# Binder design review: a Lactobacillales RelE/ParE family toxin

The target is a type II toxin-antitoxin system RelE/ParE family toxin from Lactobacillales, possibly one domain of it.

Target sequence: MTSNEEKNLTFLYPPAFDKEWKKCGLTQSDKEEMESLLSHFNQQENHIGRPYLGDTIQKTGGAIKLRFSPESSKKGKSGSYRIIYFIALENTYAFLDVYPKSAKESLTDRDKKEIKQFITDFKKITKKGAN

Starting minibinder: MRLSKSELIALMAEIVIQELPPEYRPFLYRILEEAPKAKTAEDLRKLKELLRKEIAKVEDKDVRKKLEMFVVILQMMQEYIEEEERRRRQ

Modelled complex:
């Protein structure tokens, strides 16, 4: 257990996310690269007016889309990717989906509704735990 | 989206577990292993009561809050299981 001043980020990868990660041809080294990007951004004194890396996805209650181009893709034929994640509590990044840019332009309305339900339910839990 | 509802509930549980001091994790993972094995609402109520007994021993307010969140997540698992059982009857 570290002090509050030395908190590290926690990255959570559900099995379904890891399955999609592998289907995209992405490796553990690529995952470590993504984690470094998120950690580096979080450690900056000045976020340049941004609370997190990526863009908020409307109608999801707080999901974030990260545009990710790993170094391995710049040396090969792999394109860029989209990573869907949610920042839960203070230090935990929960990953929800990953797909190549070419596969889809945006999440479907159904996807957005399912994510919104998840995030809304989780936020309700944080309120109920405050007894 | 790729995650099922049950996977999302499990993700909520994992988020809470990771925000707790490591000494609580073996106990909470044991509860998670037993929750899918609960065949009745009474079985899950007993798991929630076991958890609340352990919570009562905890003096740290932040830890207690997170453990209470875990109790709520168990309730969500119960509601999901009951909903799935109702669908199978249709």
């Amino acid at each position: 257990m570290t002090s509050n001043e030395e908190k590290n980020l926690t990255f959570l990868y559900p099995p379904a996310f890891d399955k999609e990660w592998k289907k995209c041809g992405l490796t553990q080294s690529d995952k470590e690269e993504m984690e470094s990007l998120l950690s580096h951004f979080n450690q900056q004194e000045n976020h340049i007016g941004r609370p997190y890396l990526g863009d908020t996805i409307q109608k999801t209650g707080g999901a974030i889309k990260l545009r990710f181009s790993p170094e391995s893709s710049k040396k090969g034929k792999s394109g860029s990717y989209r990573i869907i994640y949610f920042i839960a509590l203070e230090n935990t990044y929960a990953f929800l989906d990953v797909y190549p840019k070419s596969a889809k332009e945006s999440l479907t309305d159904r996807d957005k509704k399912e994510i919104k339900q998840f995030i809304t339910d989780f936020k309700k839990i944080t309120k109920k735990g405050a007894n | 989206m790729r995650l099922s509802k049950s996977e999302l509930i499990a993700l909520m549980a994992e988020i809470v577990i990771q925000e707790l001091p490591p000494e609580y994790r073996p106990f909470l993972y044991r509860i998670l292993e037993e929750a899918p094995k609960a065949k009745t609402a009474e079985d899950l109520r007993k798991l929630k009561e076991l958890l609340r007994k352990e919570i009562a021993k905890v003096e740290d307010k932040d830890v207690r809050k997170k453990l209470e969140m875990f109790v709520v997540i168990l309730q969500m698992m119960q509601e999901y299981i009951e909903e799935e059982e109702r669908r199978r009857r249709q």

All structures and outcomes here are computed predictions, untested by experiment.

## Round 1: Glu7Asp, Leu8Met, Met12Leu

The predicted consequence of these binder edits is a loss of binding relative to the parent sequence, the best design so far. Met8 keeps leucine's contact with target Phe118, and Asp7, like the glutamate, only grazes target Ala16. Leu12 stays on target Phe118 and Phe122 but trades Asp121 for Ile125. These small shifts do not clearly explain the loss.

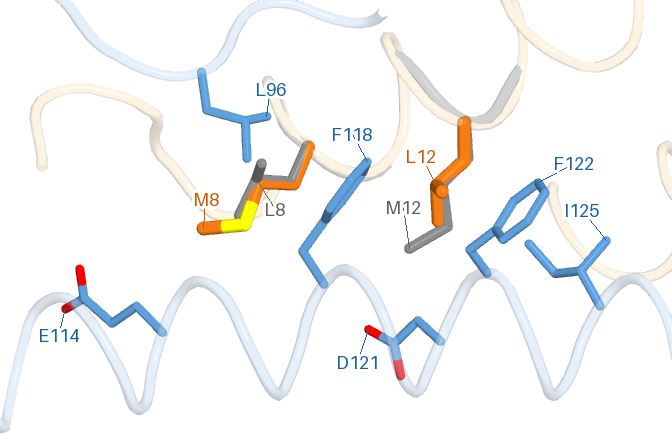
Met12Leu and Leu8Met near target Phe118, Asp121 and Phe122, with old side chains gray, new ones orange and target residues blue. Dashes in these pictures mark polar contacts in a single prediction; the text follows the consensus of the predictions, so the two can differ.

## Round 2: Leu11Ile, Glu19Leu, Lys65Arg

This variant may well bind far less tightly than the parent sequence. Binder Leu11 lies against target Leu12, Pro14, Ala94 and Phe118, whereas isoleucine, branching closer to the backbone, reaches only Pro14. Leu19 still touches target Leu89 but cannot make glutamate's hydrogen bond to Thr92. Arg65 keeps lysine's contacts, so the first two edits are the likelier causes.

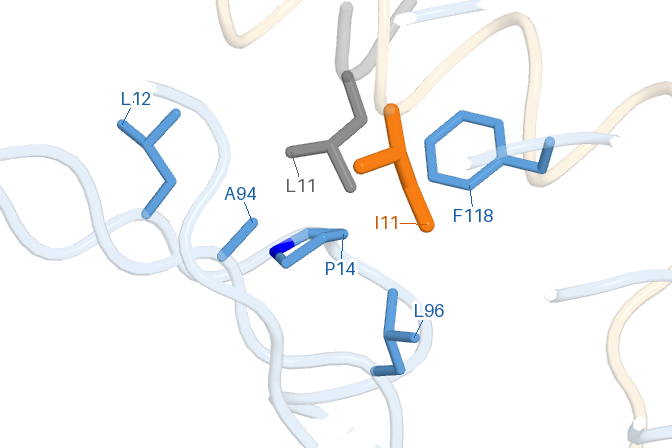
Leu11Ile among target Leu12, Pro14, Ala94 and Phe118.

## Round 3: Leu3Met, Lys65Glu, Val72Gly

Given these edits, the variant is expected to roughly equal the parent sequence, which is retained. Met3 holds target Pro14 and Leu96 but releases Ala16. Glu65 rests on target Gly129 and Ala130 despite its reversed charge, and Gly72 gives up most of valine's contact with target Ile125 and Lys128. These positions appear tolerant.

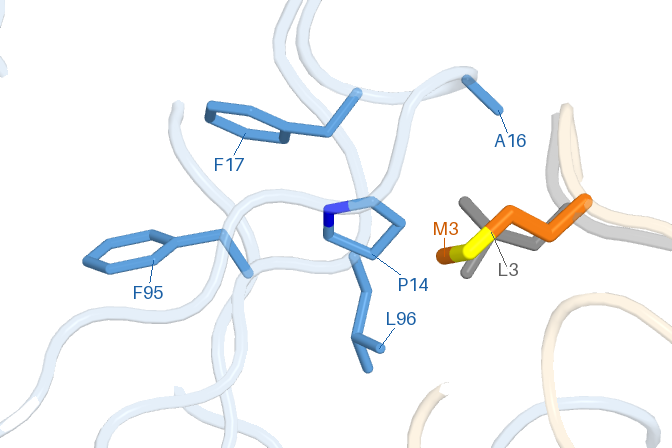
Leu3Met beside target Pro14, Ala16 and Leu96.

## Round 4: Leu11Phe, Met76Leu

The variant shows poorer predicted binding. Phe11 touches the same target residues as leucine, while the shorter Leu76 keeps target Ile125 but loses Asp121. Elsewhere, binder Met1 loses its backbone hydrogen bond to target Asp111, and binder Arg2 its salt bridge with target Glu20. Neither edit can be blamed separately.

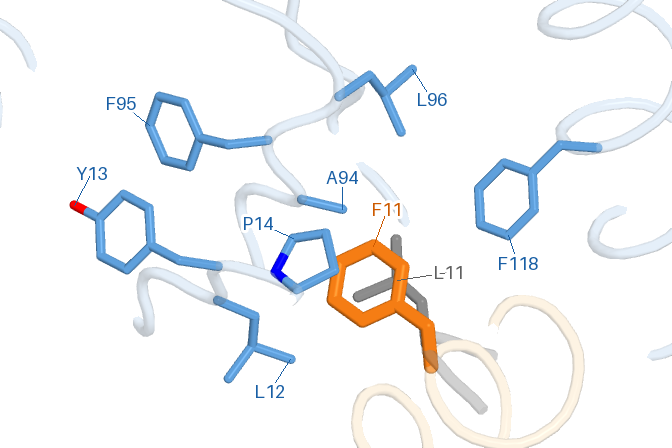
Leu11Phe among target Leu12, Pro14, Ala94 and Phe118.

## Round 5: Arg2Tyr, Leu8Tyr, Met12Tyr

With these edits, the modelled complex seems about as tightly bound, and the parent sequence stays. Tyr2 exchanges the salt bridge with target Glu20 for a hydrogen bond to Asp111. Tyr8 remains on target Phe118. Tyr12 keeps methionine's partners, adds target Ile125 and hydrogen-bonds to the Phe118 backbone, suggesting that this target helix accommodates large rings.

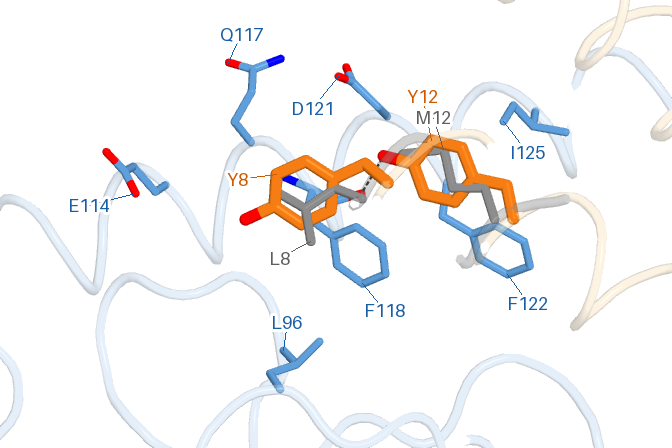
Met12Tyr and Leu8Tyr by target Phe118, Asp121, Phe122 and Ile125.

## Round 6: Glu7Ser, Leu20Val

This binder is predicted to hold the target more loosely. Binder position 7 only brushes target Ala16 before and after, and position 20 has no stable partner in either form. The effect may be indirect: serine and valine favor helices less than the residues they replace, and binder Met1 loses its hydrogen bond to target Asp111 and its contact with Ile115.

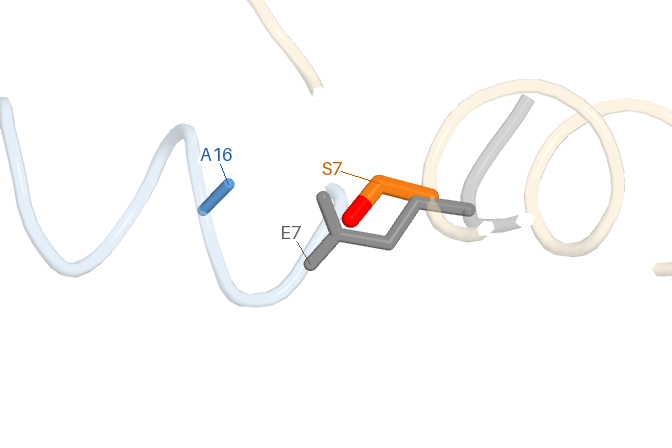
Glu7Ser next to target Ala16.

## Round 7: Arg2Gln, Leu3Pro, Leu11Tyr

The computed consequence is a large loss of binding. Gln2 replaces the salt bridge to target Glu20 with a hydrogen bond to Glu114, and Pro3 leaves target Pro14 and Leu96, keeping only Ala16. Tyr11 retains leucine's contacts and hydrogen-bonds to the backbone of target Leu12 and Phe95. Those bonds may not repay the cost of burying a hydroxyl, though the altered N-terminal loop could equally be responsible.

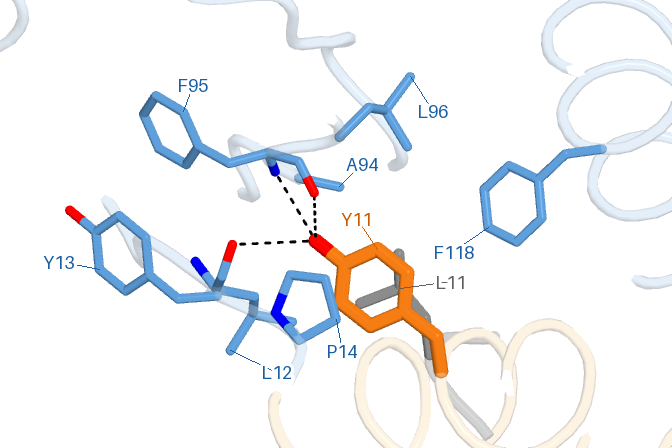
Leu11Tyr among target Leu12, Pro14, Phe95 and Phe118.

## Round 8: Arg2Gln, Ile15Tyr, Gln18Met

This variant may well bind much more weakly than the parent sequence. Binder Ile15 sits among target Leu12, Ala88, Leu89, Thr92 and Phe122. Tyrosine loses Ala88 and reaches Thr126, and the binder shifts on the target, perhaps because the ring is too large. Met18 largely abandons glutamine's contacts with target Thr10 and Leu12, and Gln2 forfeits the salt bridge.

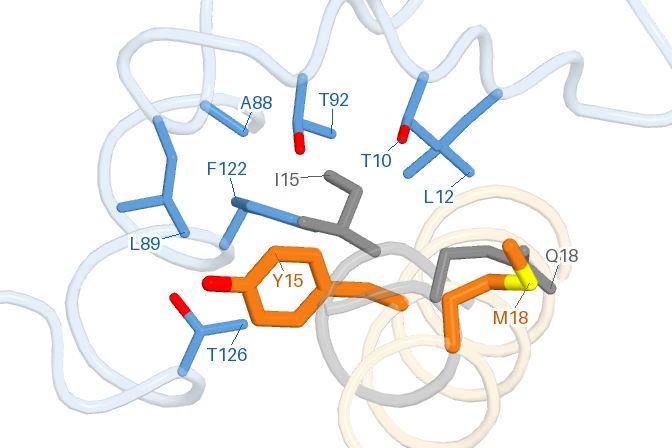
Ile15Tyr and Gln18Met near target Thr10, Leu12, Leu89 and Phe122.

## Round 9: Glu7Asn, Glu19Ile

The variant is expected to fall far short of the parent sequence in binding. Asn7 loses an already faint contact with target Ala16. Ile19, like leucine in round 2, touches target Leu89 without hydrogen-bonding to Thr92, which suggests that this strand and loop need a polar partner. Binder Met1 and Arg2 also lose their polar links to the target.

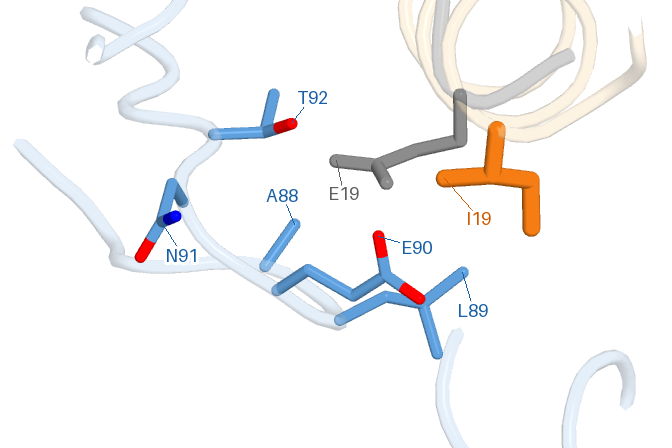
Glu19Ile beside target Leu89, Glu90 and Thr92.

## Round 10: Ile15Ala, Met69Ile

The variant shows much poorer predicted binding. Ala15 hardly reaches isoleucine's partners and loses target Phe122 altogether. Ile69 keeps target Ile125 and Thr126 but lacks methionine's reach to Leu89 and Phe122. Both edits withdraw from the same hydrophobic patch, probably leaving it underfilled.

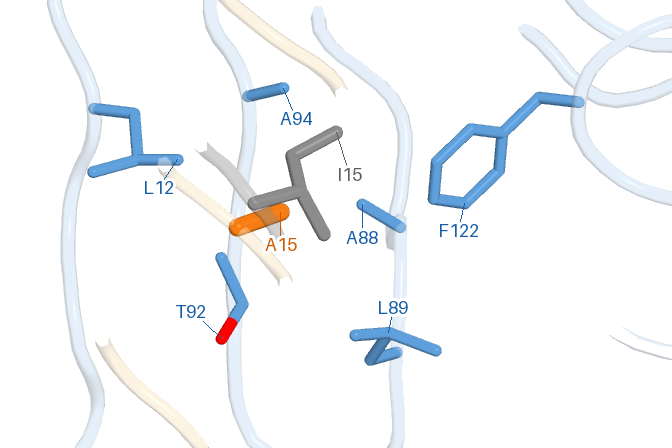
Ile15Ala among target Leu12, Ala88, Leu89 and Phe122.

## Round 11: Met1Gln, Arg2Phe, Glu7Ser

With these edits, the modelled complex seems more loosely bound. Binder Met1 lies on target Asp111 and Ile115, whereas Gln1 finds no lasting partner. Phe2 moves from target Glu20 to Leu96 and Asp97, and Ser7 drifts off target Ala16. The new ring contacts apparently do not make up for the lost anchoring.

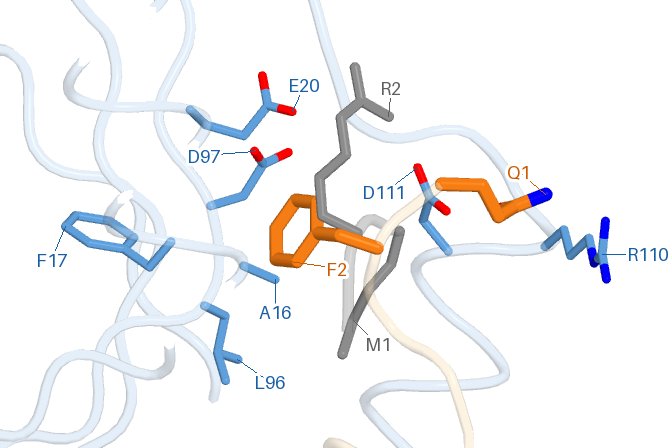
Arg2Phe and Met1Gln near target Glu20, Leu96, Asp97 and Asp111.

## Round 12: Arg2Phe, Met12Ala, Glu14Pro

This binder is predicted to hold the target far more loosely. Phe2 touches target Glu20 without a salt bridge. Ala12 contacts target Phe122 and Ile125 but loses Phe118 and Asp121, and Pro14 on the binder gives up glutamate's contact with target Leu12. The binder shifts, plausibly because proline distorts its first helix while alanine leaves a gap.

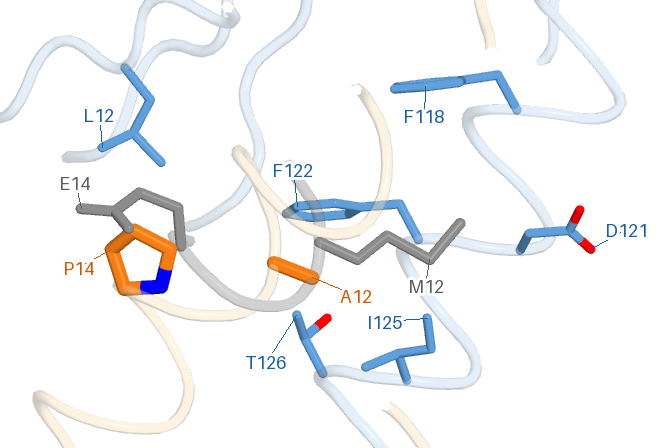
Met12Ala and Glu14Pro near target Leu12, Phe118 and Phe122.

## Round 13: Leu8Gln, Val72Gly

The computed consequence is a gain in binding, and this variant becomes the parent sequence. Gln8 lies on target Phe118 as leucine does, while Gly72 again sheds most of valine's contacts. Binder Met1 gains target Leu96, Phe118 and a backbone hydrogen bond to Glu114. The benefit may come from this resettled N-terminus, but neither edit is tested alone.

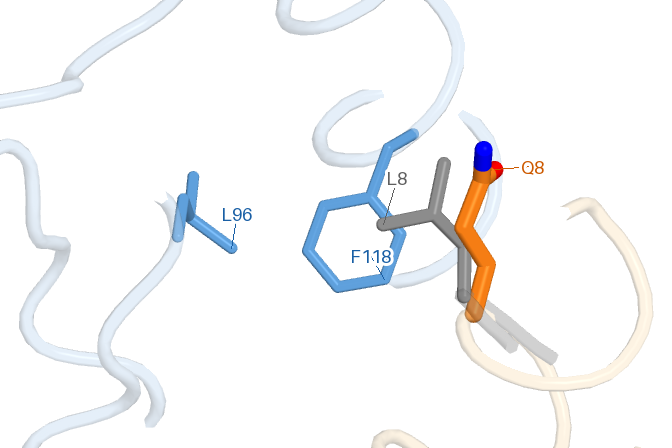
Leu8Gln beside target Leu96 and Phe118.

## Round 14: Leu3Gln, Glu14Asp, Glu68Arg

This variant may well bind about as tightly as the new parent sequence, and it is not kept. Gln3 holds target Pro14 and swaps Leu96 for Ala16, while Asp14 stays on target Leu12. Where glutamate only grazes target Gly129, Arg68 hydrogen-bonds to its backbone and reaches Asn131. Extra contact with the target's tail brings no evident net benefit.

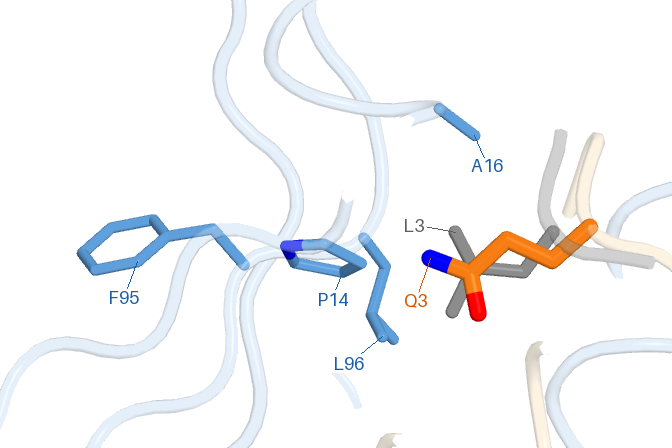
Leu3Gln near target Pro14, Ala16 and Leu96.

## Round 15: Leu3Trp, Glu7Trp

The variant is expected to fall short of the parent sequence in binding. Trp3 keeps target Leu96 but moves from Pro14 to Phe118. Trp7 covers target Pro14, losing the hydrogen bond that Glu7 now makes to the Ala16 backbone. Binder Met1 loses target Glu114 and Phe118, so the bulky rings may be crowding it out.

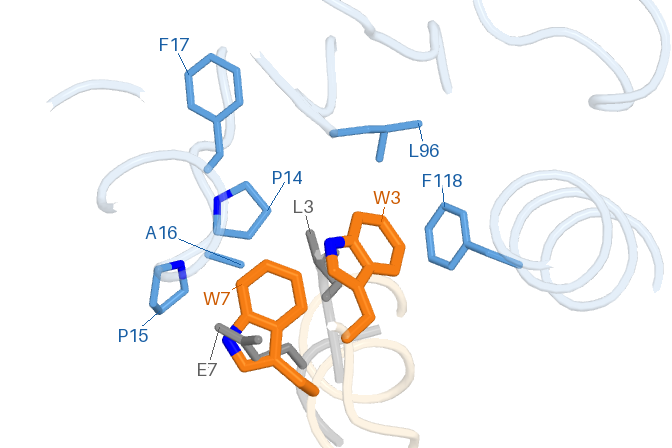
Leu3Trp and Glu7Trp near target Pro14, Ala16, Leu96 and Phe118.

## Round 16: Leu11Phe, Glu68Phe, Ile73Thr

The variant shows better predicted binding and becomes the parent sequence. Phe11 keeps target Leu12, Pro14, Ala94 and Phe118, Thr73 stays on target Ile125, and Phe68 only skims the target's tail. Binder Ile15 gains target Ala94, and binder Gln18 gains target Leu12. A ring at position 11 may fill its site more snugly, but the same edit accompanies a loss in round 4, so any benefit depends on context or comes from the other edits.

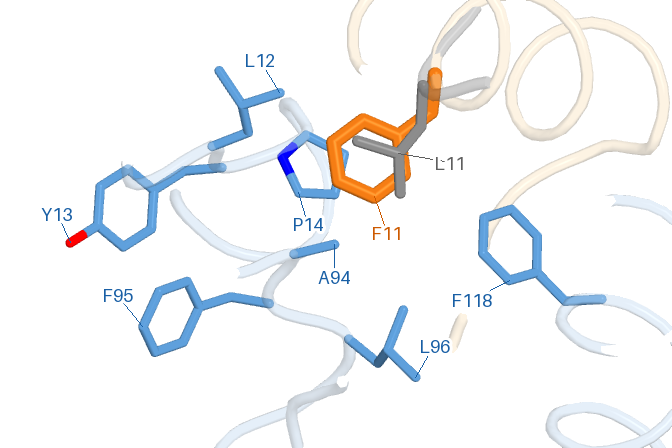
Leu11Phe against target Leu12, Pro14, Ala94 and Phe118.

## Round 17: Met12Leu, Glu49Gln

With these edits, the modelled complex seems about as tightly bound, and the parent sequence stands. Leu12 on the binder keeps target Phe118, Asp121 and Phe122 but loses Ile125, while position 49 stays clear of the target. Leucine thus seems acceptable here, and may not be the cause of the loss in round 1.

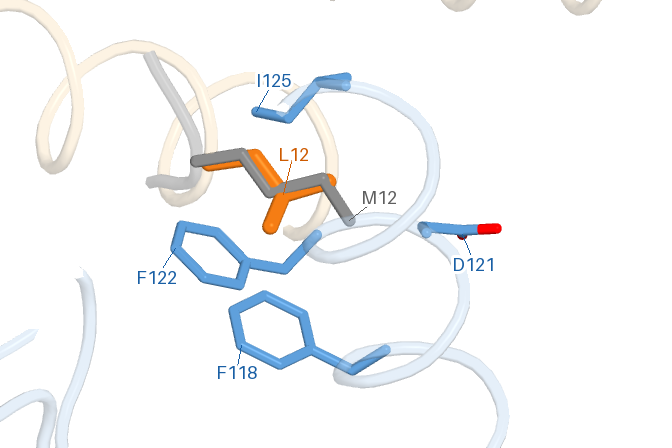
Met12Leu by target Phe118, Asp121, Phe122 and Ile125.

## Round 18: Met12Glu, Glu14Tyr

This binder is predicted to hold the target far more loosely. No reliable binding arrangement emerges, so new contacts cannot be described. Glutamate at position 12 would put a negative charge against target Phe118 and Phe122 and beside Asp121, a plausible cause. Tyr14, replacing a glutamate that rests on target Leu12, may also contribute.

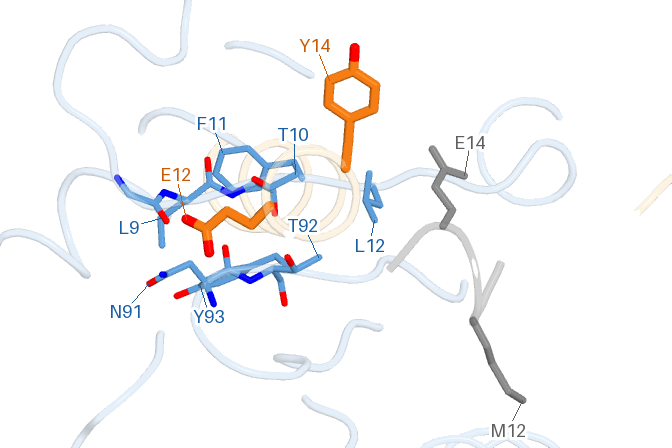
Met12Glu and Glu14Tyr laid onto the parent sequence's pose, with target Thr10, Leu12 and Thr92 drawn.

## The final design

The best design comes from round 16 and carries Leu8Gln, Leu11Phe, Glu68Phe, Val72Gly and Ile73Thr. It is predicted to bind better than the start, with a confidently modelled interface.

Final sequence: MRLSKSEQIAFMAEIVIQELPPEYRPFLYRILEEAPKAKTAEDLRKLKELLRKEIAKVEDKDVRKKLFMFVGTLQMMQEYIEEEERRRRQ

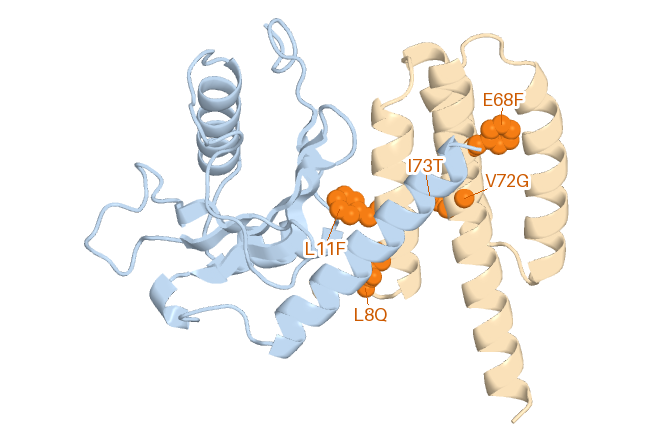
The final complex, with the target pale blue, the binder pale orange and side chains that differ from the start as orange spheres.

## What the target wants

The predictions favor a hydrophobic face on the binder's first helix, spanning target Leu12, Pro14, Ala94, Phe118 and Phe122. Binder position 11 suits phenylalanine or leucine, position 12 a sizeable uncharged residue such as methionine, leucine or tyrosine, and position 15 isoleucine. On the fourth helix, Met69 and Met76 cover target Ile125 and appear worth keeping.

Around that core, the favored binder residues are Glu19, hydrogen-bonding to target Thr92, Met1 on the Phe118 helix, and Arg2 paired with target Glu20. Every variant replacing binder Glu7 fares worse, although its contacts are sparse. Binder positions 8, 65, 68 and 72 look more permissive.

The predictions disfavor isoleucine or tyrosine at binder position 11, alanine or glutamate at 12, alanine or tyrosine at 15, aliphatic residues at 19, proline at 3 or 14, and paired tryptophans at 3 and 7. Each of these is tested alongside other edits, so the individual preferences remain inferences.